The target is an antibiotic biosynthesis monooxygenase from Actinomycetes, or possibly one domain of it. The site combines a helical face, neighboring beta strands and a loop at the end of the chain. The binder is a 121-residue nanobody, and both chains are numbered sequentially as shown, without an antibody numbering scheme.

Target sequence: MSEVRLTGQLICTDAHELAVVEEHLPDHIARTRAELGCLAFSVDQTREPLIWQVSERFADPAAFATHQERVASNERGQATAGIERRYSVDGMPATDS

Starting nanobody: QVQLVETGGGLVQPGGSLRLSCTASGFTVGSYIMNWVRQAPGKGLEWLSGIFPGGGLVYYADSVKGRFTISRDNAKNTLYLQMNSLQPDDTAVYFCARWHLTGGKLFVDYWGQGTQVTVSS

Backbone model:
Amino acid sequence: MSEVRLTGQLICTDAHELAVVEEHLPDHIARTRAELGCLAFSVDQTREPLIWQVSERFADPAAFATHQERVASNERGQATAGIERRYSVDGMPATDS
Amino acid sequence: QVQLVETGGGLVQPGGSLRLSCTASGFTVGSYIMNWVRQAPGKGLEWLSGIFPGGGLVYYADSVKGRFTISRDNAKNTLYLQMNSLQPDDTAVYFCARWHLTGGKLFVDYWGQGTQVTVSS
Repeated sequence: MSEVRLTGQLICTDAHELAVVEEHLPDHIARTRAELGCLAFSVDQTREPLIWQVSERFADPAAFATHQERVASNERGQATAGIERRYSVDGMPATDS
Repeated sequence: QVQLVETGGGLVQPGGSLRLSCTASGFTVGSYIMNWVRQAPGKGLEWLSGIFPGGGLVYYADSVKGRFTISRDNAKNTLYLQMNSLQPDDTAVYFCARWHLTGGKLFVDYWGQGTQVTVSS
């Protein structure tokens, strides 16, 4: 059983994208933190106002996959879908012999 | 009817490159978690890389990170694996697989037939 960790940056290109993030982020954080397998979730604006630092921890790969499906299918995820993400994911399944 | 067909395998020298394709029918590849998996002679399955629906978040096994790149072309309904810096121990049958998430659990519900990759001098 291994945690899944996501880290990276959400990179807005202009004030419009920033406004979309600011509009949707509070509800997104609240809902994500309420997900059963969410161990930690933060999205914090950096000193560069257009750049947000993202950090996520989920209990297992299924919890992370469940979260990703919810984000991809809901109106908040769709509203921000075009905003650049530079993410790294560790802990997704890699099985060997 | 769901079908996955892998192509692009073959014989390549060490250090070489190949690009594998997985063409899907019966579903939209961008709507599912899709994976590349391989099975080397005398070994079990090794999960190499996956790509999530929507924004296309990707992940890699440590054994291939930096050498292999997963991607997808939704217009062609095709998943790709670009393999660089190939070594003899990359010799295997390569499969694409579709994951299904139900009841808080992940399992593979469809596999391709596989394509052979052989790395030999």

Every structure here is computed, and whether a substitution raises, lowers or preserves binding is a prediction, not a measurement.

At the start, the nanobody's CDR2 loop lays Phe52, Leu57 and Tyr59 across a largely hydrophobic target patch that includes Phe64 and Gln68 in a helix and Tyr87 and Val89 in a strand. In CDR3, Leu101 and Leu106 rest on the helix, while Trp99 meets the target's tail. Substitutions are always in the nanobody, and each variant is built on the running best, initially the starting design.

The first variant is Ile33Val/Leu106Pro. Ile33 in CDR1 only grazes target Ala65, while Leu106 lies against target Pro61, Ala62 and Ala65. Under this pair, predicted binding is worse, and the starting design stays. No reliable pose emerges. Proline may bend CDR3 and remove the leucine's hydrophobic cover, though its effect cannot be separated from the valine's.

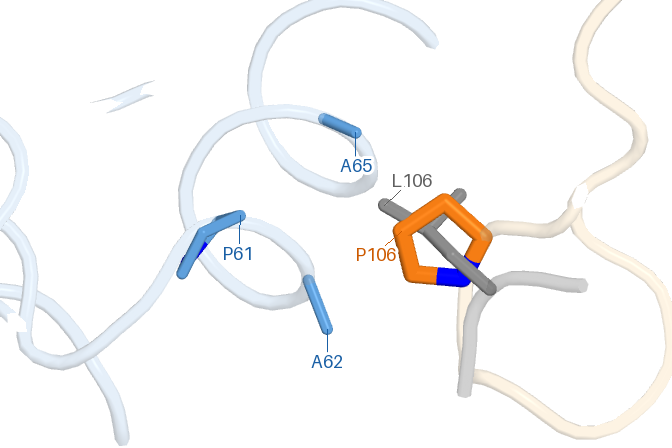
Leu106Pro beside target Pro61, Ala62 and Ala65, with the old side chain gray, the new one orange and target residues blue. Throughout, dashed lines are the polar contacts of just the one model drawn; the text goes by what most predictions agree on, which may be fewer bonds.

Trp99Tyr changes the CDR3 residue that sits on target Pro93. Under this substitution, the interface is predicted to become stronger, and the variant becomes the running best. Tyr99 rests on target Ala94, the pose shifts, and nanobody Leu57 loses its contact with target Leu6. The smaller ring may let the nanobody settle more comfortably against the tail.

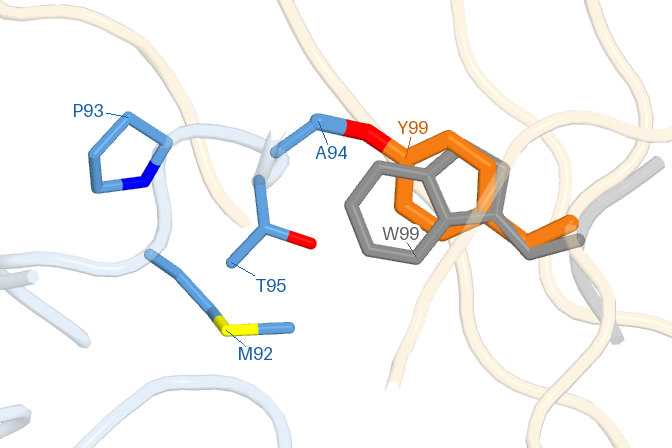
Trp99Tyr with target Met92, Pro93, Ala94 and Thr95.

Tyr99Phe removes the hydroxyl from the ring lying on target Ala94. Per the model, it probably leaves affinity about the same, so Tyr99 is kept. Phe99 has no consistent target contact, so the contacts alone do not explain the tie. It suggests that the hydroxyl adds little in this design.

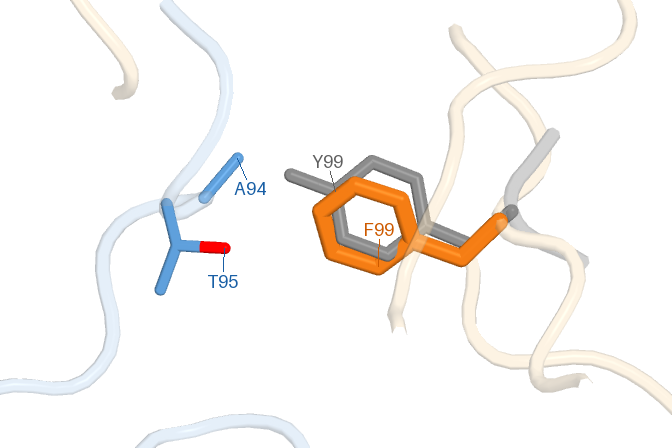
Tyr99Phe near target Ala94 and Thr95.

Tyr99Lys/Leu106Phe alters two CDR3 residues, which touch target Ala94 and Pro61 respectively. It yields a binder expected to grip much less firmly than the running best, and the model cannot place it with confidence. Lysine brings a charge to a mostly nonpolar spot, and phenylalanine may be too bulky beside the helix. Either could be responsible.

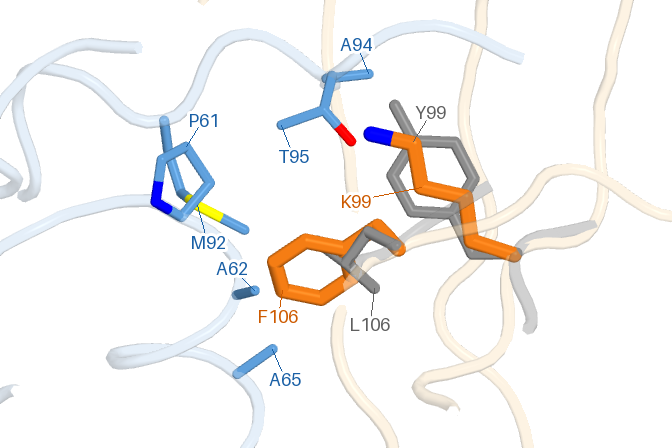
Tyr99Lys/Leu106Phe overlaid on the earlier pose, with target Pro61, Ala65, Met92 and Ala94.

Asn35Trp/Phe52Leu/Phe107Glu reaches into all three CDRs. Asn35 has no regular target partner, Phe52 nestles among target Phe64, Ala65, Gln68 and Met92, and Phe107 brushes target Ser97. Under these substitutions, computed binding is far worse, with no dependable pose. Losing the well-surrounded ring at 52 is a plausible cause, but the large tryptophan or the new charge could also disturb the nanobody's own loops.

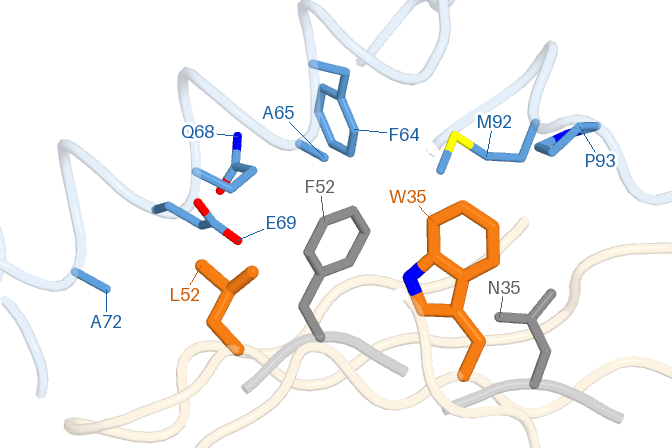
Phe52Leu and Asn35Trp with target Phe64, Ala65, Gln68 and Met92.

Tyr99Phe/Leu106Lys returns to the residues on target Ala94 and Pro61. The modelled interface becomes far weaker, and its geometry is uncertain. Because Tyr99Phe alone makes little difference, Leu106Lys is the likely cause. A lysine amine is costly to take out of water, and target Pro61 offers no charge in return.

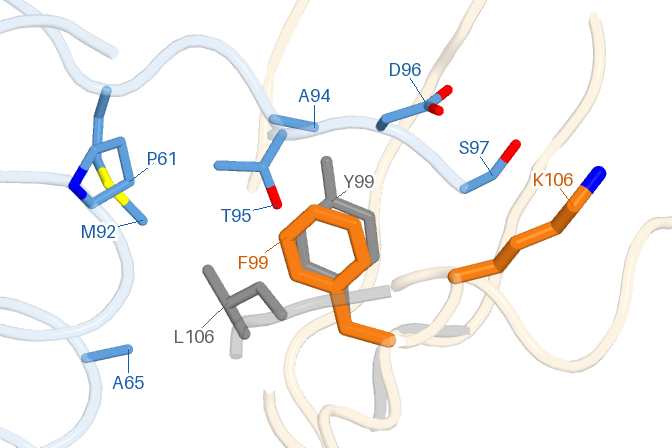
Tyr99Phe/Leu106Lys placed on the earlier pose, near target Pro61, Ala65 and Ala94.

Leu106Ser/Phe107Asp replaces the leucine on target Pro61 and the phenylalanine at the edge of target Ser97. Per the model, it probably lowers affinity sharply, leaving no trustworthy pose. Two adjacent hydrophobic side chains become small and polar, which may cost both contact with the helix and support within CDR3.

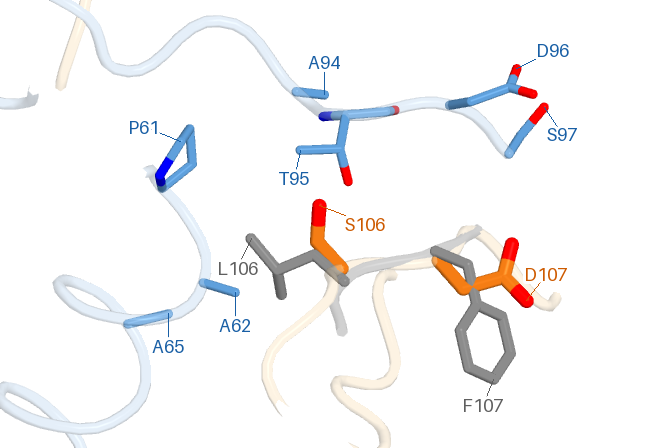
Leu106Ser/Phe107Asp superimposed on the earlier pose, with target Pro61, Ala62, Asp96 and Ser97.

Val58Thr/Tyr59Arg moves to CDR2, where Val58 skims target Val89 and Tyr59 covers target Val89 and Met92. The resulting binder is predicted to hold on far less firmly than the running best. Its placement is unresolved, but a charged arginine seems a poor match for those two hydrophobic partners. The threonine may contribute too.

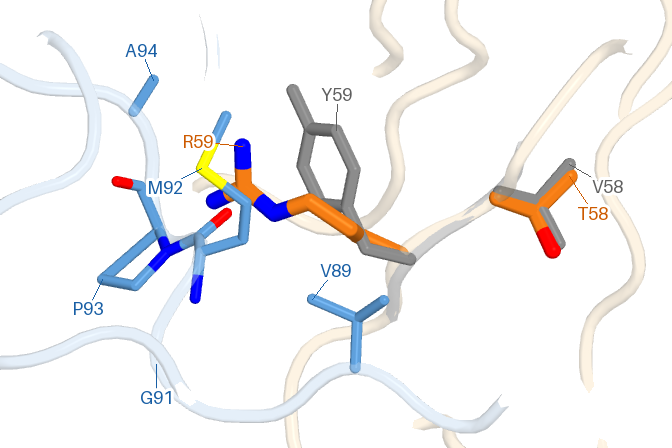
Val58Thr/Tyr59Arg on the earlier pose, beside target Val89, Gly91 and Met92.

Leu57Phe/Tyr59Val enlarges one CDR2 side chain and shrinks another. Leu57 touches target Phe64, Gln68, Tyr87 and Val89, and Tyr59 touches target Val89 and Met92. Under this pair, predicted binding is far better, and both join Tyr99 in the running best. Phe57 now lies against target Gln68, Arg85 and Tyr87, while Val59 keeps target Val89. A flat ring spanning helix and strand, beside a compact hydrophobic neighbor, may let CDR2 sit closer, though neither substitution is tested alone. In this design, nanobody Tyr99 contacts target Met92 and Pro93 and hydrogen bonds to the Pro93 backbone.

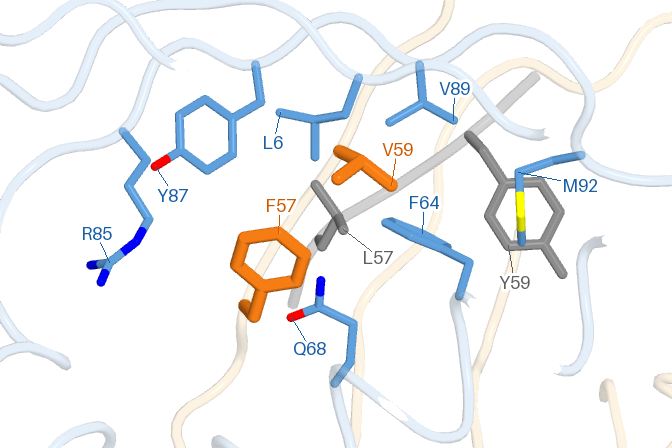
Leu57Phe/Tyr59Val with target Gln68, Arg85, Tyr87 and Val89.

Phe52Arg/Tyr99Lys replaces the ring on target Phe64, Ala65 and Gln68 and the ring on target Met92 and Pro93. The interface is expected to become much weaker, and no convincing complex forms in the model. Flexible, positively charged chains probably cannot reproduce the flat nonpolar surfaces that these rings present to the helix and tail.

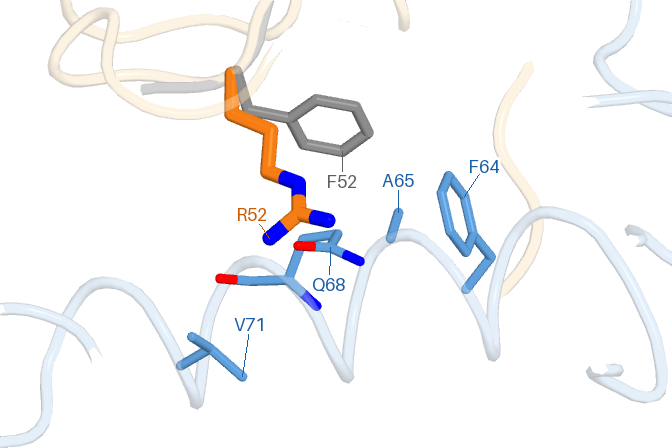
Phe52Arg overlaid on the earlier pose, with target Phe64, Ala65, Gln68 and Val71.

Next comes Val58Ile/Tyr99Ser/Leu101Tyr. Val58 lightly touches target Tyr87, Tyr99 holds target Met92 and Pro93, and Leu101 lies on target Ala62, Ala65 and Thr66. Per the model, affinity probably falls steeply, and the new contacts cannot be read reliably. Serine keeps a hydroxyl but lacks tyrosine's ring and reach, one possible explanation among the three changes.

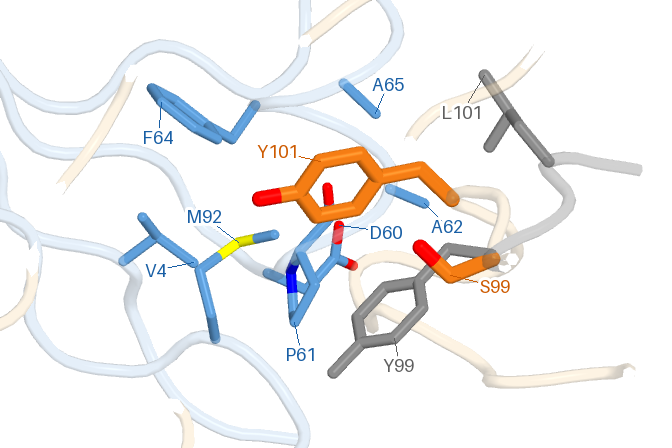
Tyr99Ser and Leu101Tyr set on the earlier pose, near target Ala62, Phe64, Ala65 and Met92.

Val59Met/Tyr99Trp/Lys105Tyr changes the valine on target Val89, the tyrosine on target Met92 and Pro93, and a lysine that just reaches target Ala62. It yields a binder with a much looser predicted grip than the running best and no settled pose. Extra bulk at 59 and 99 may crowd the strand and tail, while the role of Tyr105 is unclear.

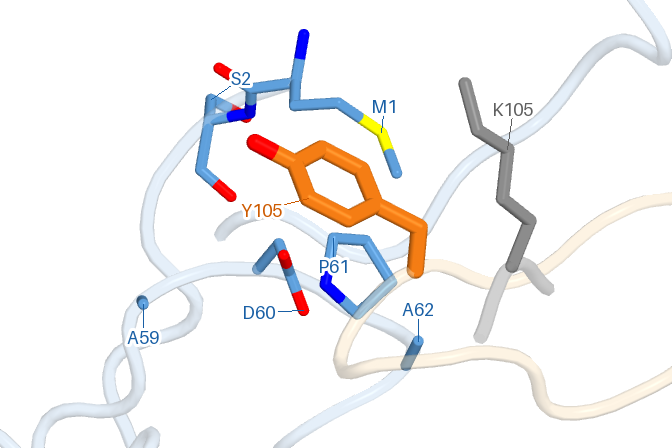
Lys105Tyr on the earlier pose, with target Asp60, Pro61 and Ala62.

Ser31Asp/Pro53Trp/His100Ser makes one substitution in each CDR. Ser31 and His100 have no lasting target contacts, and Pro53 only brushes target Ala72. Under this trio, computed binding is better, and all three pass into the running best. Trp53 spreads over target Ala65, Gln68 and Glu69, while Asp31 and Ser100 still lack steady partners. Elsewhere, nanobody Phe57 gains target Phe64, nanobody Lys65 gains target Tyr87, and nanobody Val108 forms a backbone-to-backbone hydrogen bond with target Thr95. In exchange, nanobody Phe52 loses target Ala65 and nanobody Leu101 loses target Thr66. The broad indole on the helix is an appealing explanation, but the other two substitutions could help by reshaping the loops.

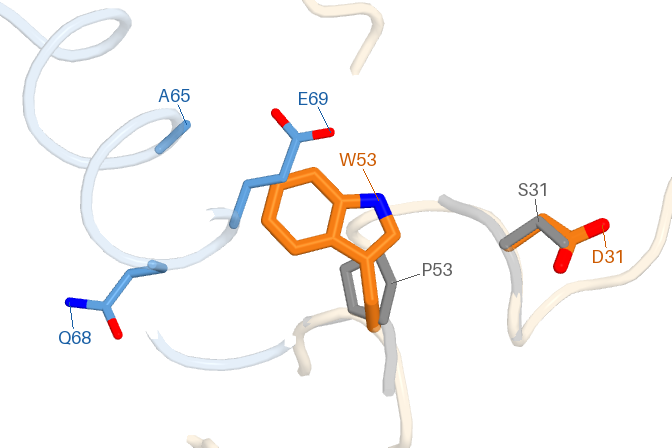
Pro53Trp and Ser31Asp with target Ala65, Gln68 and Glu69.

Leu106Asn/Val108Leu changes the leucine now touching target Pro61, Ala65 and Pro93, and the valine that rests on and hydrogen bonds to target Thr95. The interface is predicted to become far weaker, with no clear docking position. Asparagine is near leucine in size but polar, so it may suit this nonpolar patch poorly. A longer side chain at 108 could also disturb the backbone pairing.

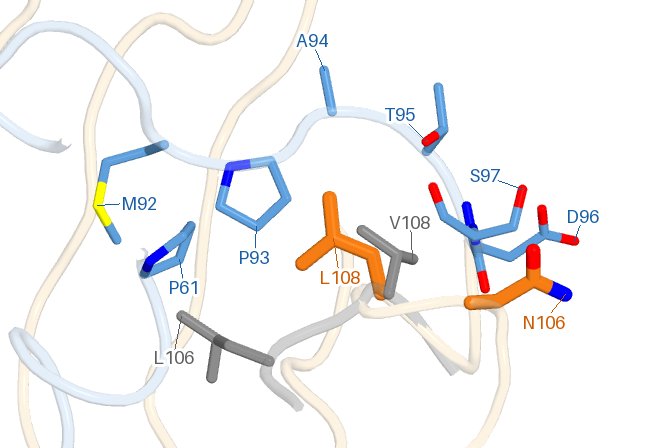
Leu106Asn/Val108Leu superimposed on the earlier pose, near target Pro61, Pro93 and Thr95.

In Val58Lys/Tyr99Trp/Leu101Phe, the outgoing valine grazes target Tyr87, the tyrosine engages target Met92 and Pro93, and the leucine touches target Ala62. Per the model, the combination probably lowers affinity greatly. Lys58 remains peripheral, Trp99 keeps both partners but loses the hydrogen bond, and Phe101 moves onto target Ala65, Thr66 and Glu69. Framework contacts rearrange, and nanobody Leu106 lets go of target Pro93. The larger rings may find contacts of their own at the expense of the overall fit.

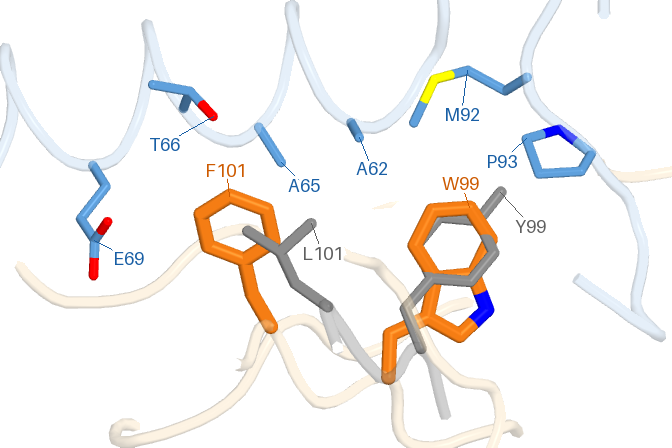
Tyr99Trp and Leu101Phe with target Ala65, Thr66, Glu69, Met92 and Pro93.

Tyr99Arg changes only the residue that covers target Met92 and Pro93 and bonds to the latter's backbone. It yields a binder expected to grip far less firmly than the running best, without a credible pose. Here the loss belongs to one position. Arginine has length and hydrogen-bond donors, but these apparently cannot stand in for a neutral aromatic ring.

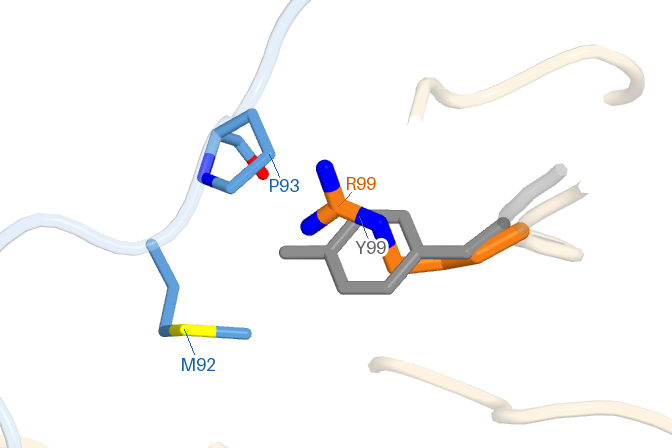
Tyr99Arg placed on the earlier pose, beside target Met92 and Pro93.

Val59Met/Phe107Lys/Val108His involves both strand and tail. Val59 sits on target Tyr87 and Val89, Phe107 skims target Thr95 and Asp96, and Val108 pairs with target Thr95. Under these substitutions, modelled binding is much worse, and no firm pose results. Larger residues in place of the valines may hold the backbones apart, and any attraction between Lys107 and target Asp96 seems insufficient to compensate.

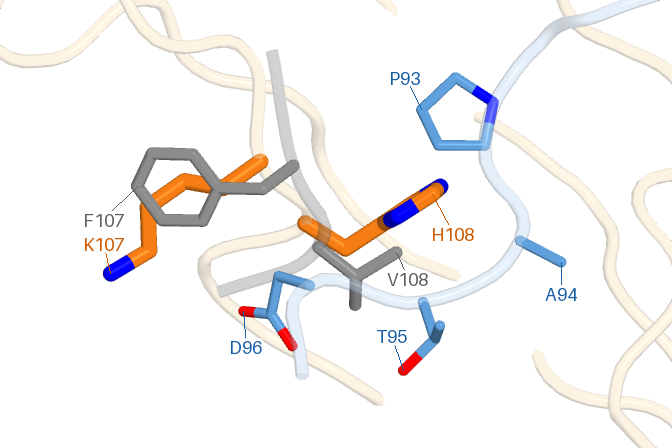
Phe107Lys and Val108His with target Pro93, Ala94, Thr95 and Asp96.

Val59Tyr/Tyr99Met restores the original residue at the position facing target Tyr87 and Val89, and replaces the ring on target Met92 and Pro93. The computed interface becomes far weaker, so the running best stands. The pose is too uncertain to interpret, but tyrosine may crowd the strand, and methionine, although hydrophobic, supplies neither a ring nor a hydroxyl.

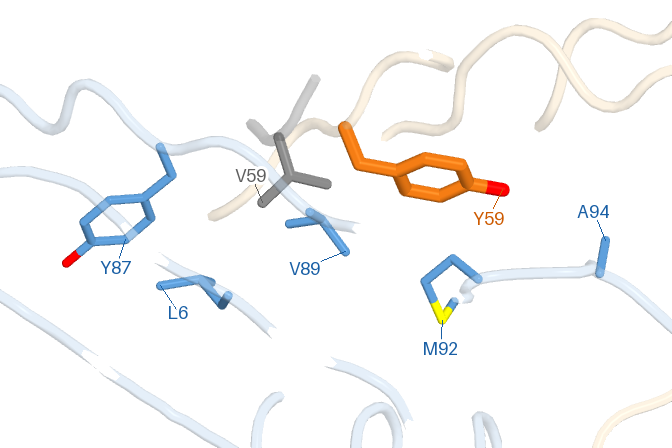
Val59Tyr with target Leu6, Tyr87, Val89 and Met92.

The best design overall carries Ser31Asp/Pro53Trp/Leu57Phe/Tyr59Val/Trp99Tyr/His100Ser. It is predicted to bind far better than the starting nanobody, and its interface is modelled with confidence.

Final nanobody: QVQLVETGGGLVQPGGSLRLSCTASGFTVGDYIMNWVRQAPGKGLEWLSGIFWGGGFVVYADSVKGRFTISRDNAKNTLYLQMNSLQPDDTAVYFCARYSLTGGKLFVDYWGQGTQVTVSS

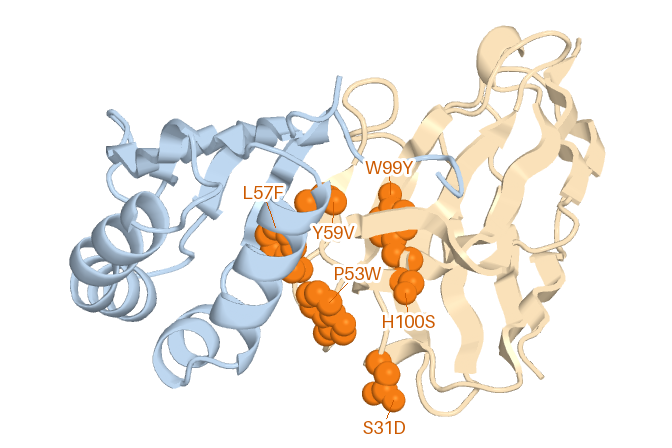
The whole final complex, with the target pale blue, the nanobody pale orange and side chains that differ from the start as orange spheres.

On the target's helix and adjoining strand, the predictions favor an aromatic CDR2: Phe52 on target Phe64 and Gln68, Trp53 along the helix, and Phe57 reaching across to target Arg85 and Tyr87. Beside them they favor a compact valine at 59. That may leave room for the framework, where nanobody Tyr60 makes backbone hydrogen bonds with target Tyr87 and Val89, and nanobody Asp62 and Lys65 hydrogen bond to target Ser88 and the Arg86 backbone, respectively.

In CDR3, they favor a six-membered aromatic ring at 99, with tyrosine retained and phenylalanine comparable in an earlier design. They also favor keeping leucines at 101 and 106 against the helix, and valine at 108 alongside target Thr95, with framework Leu45, Trp47 and Trp111 adding hydrophobic contacts along the tail.

What they disfavor is charge or small polar side chains at these hydrophobic positions, charge at 107, and extra bulk at 59, 99, 101 or 108. The evidence is most direct at 99 and for lysine at 106, while the rest comes from combined substitutions and is more tentative.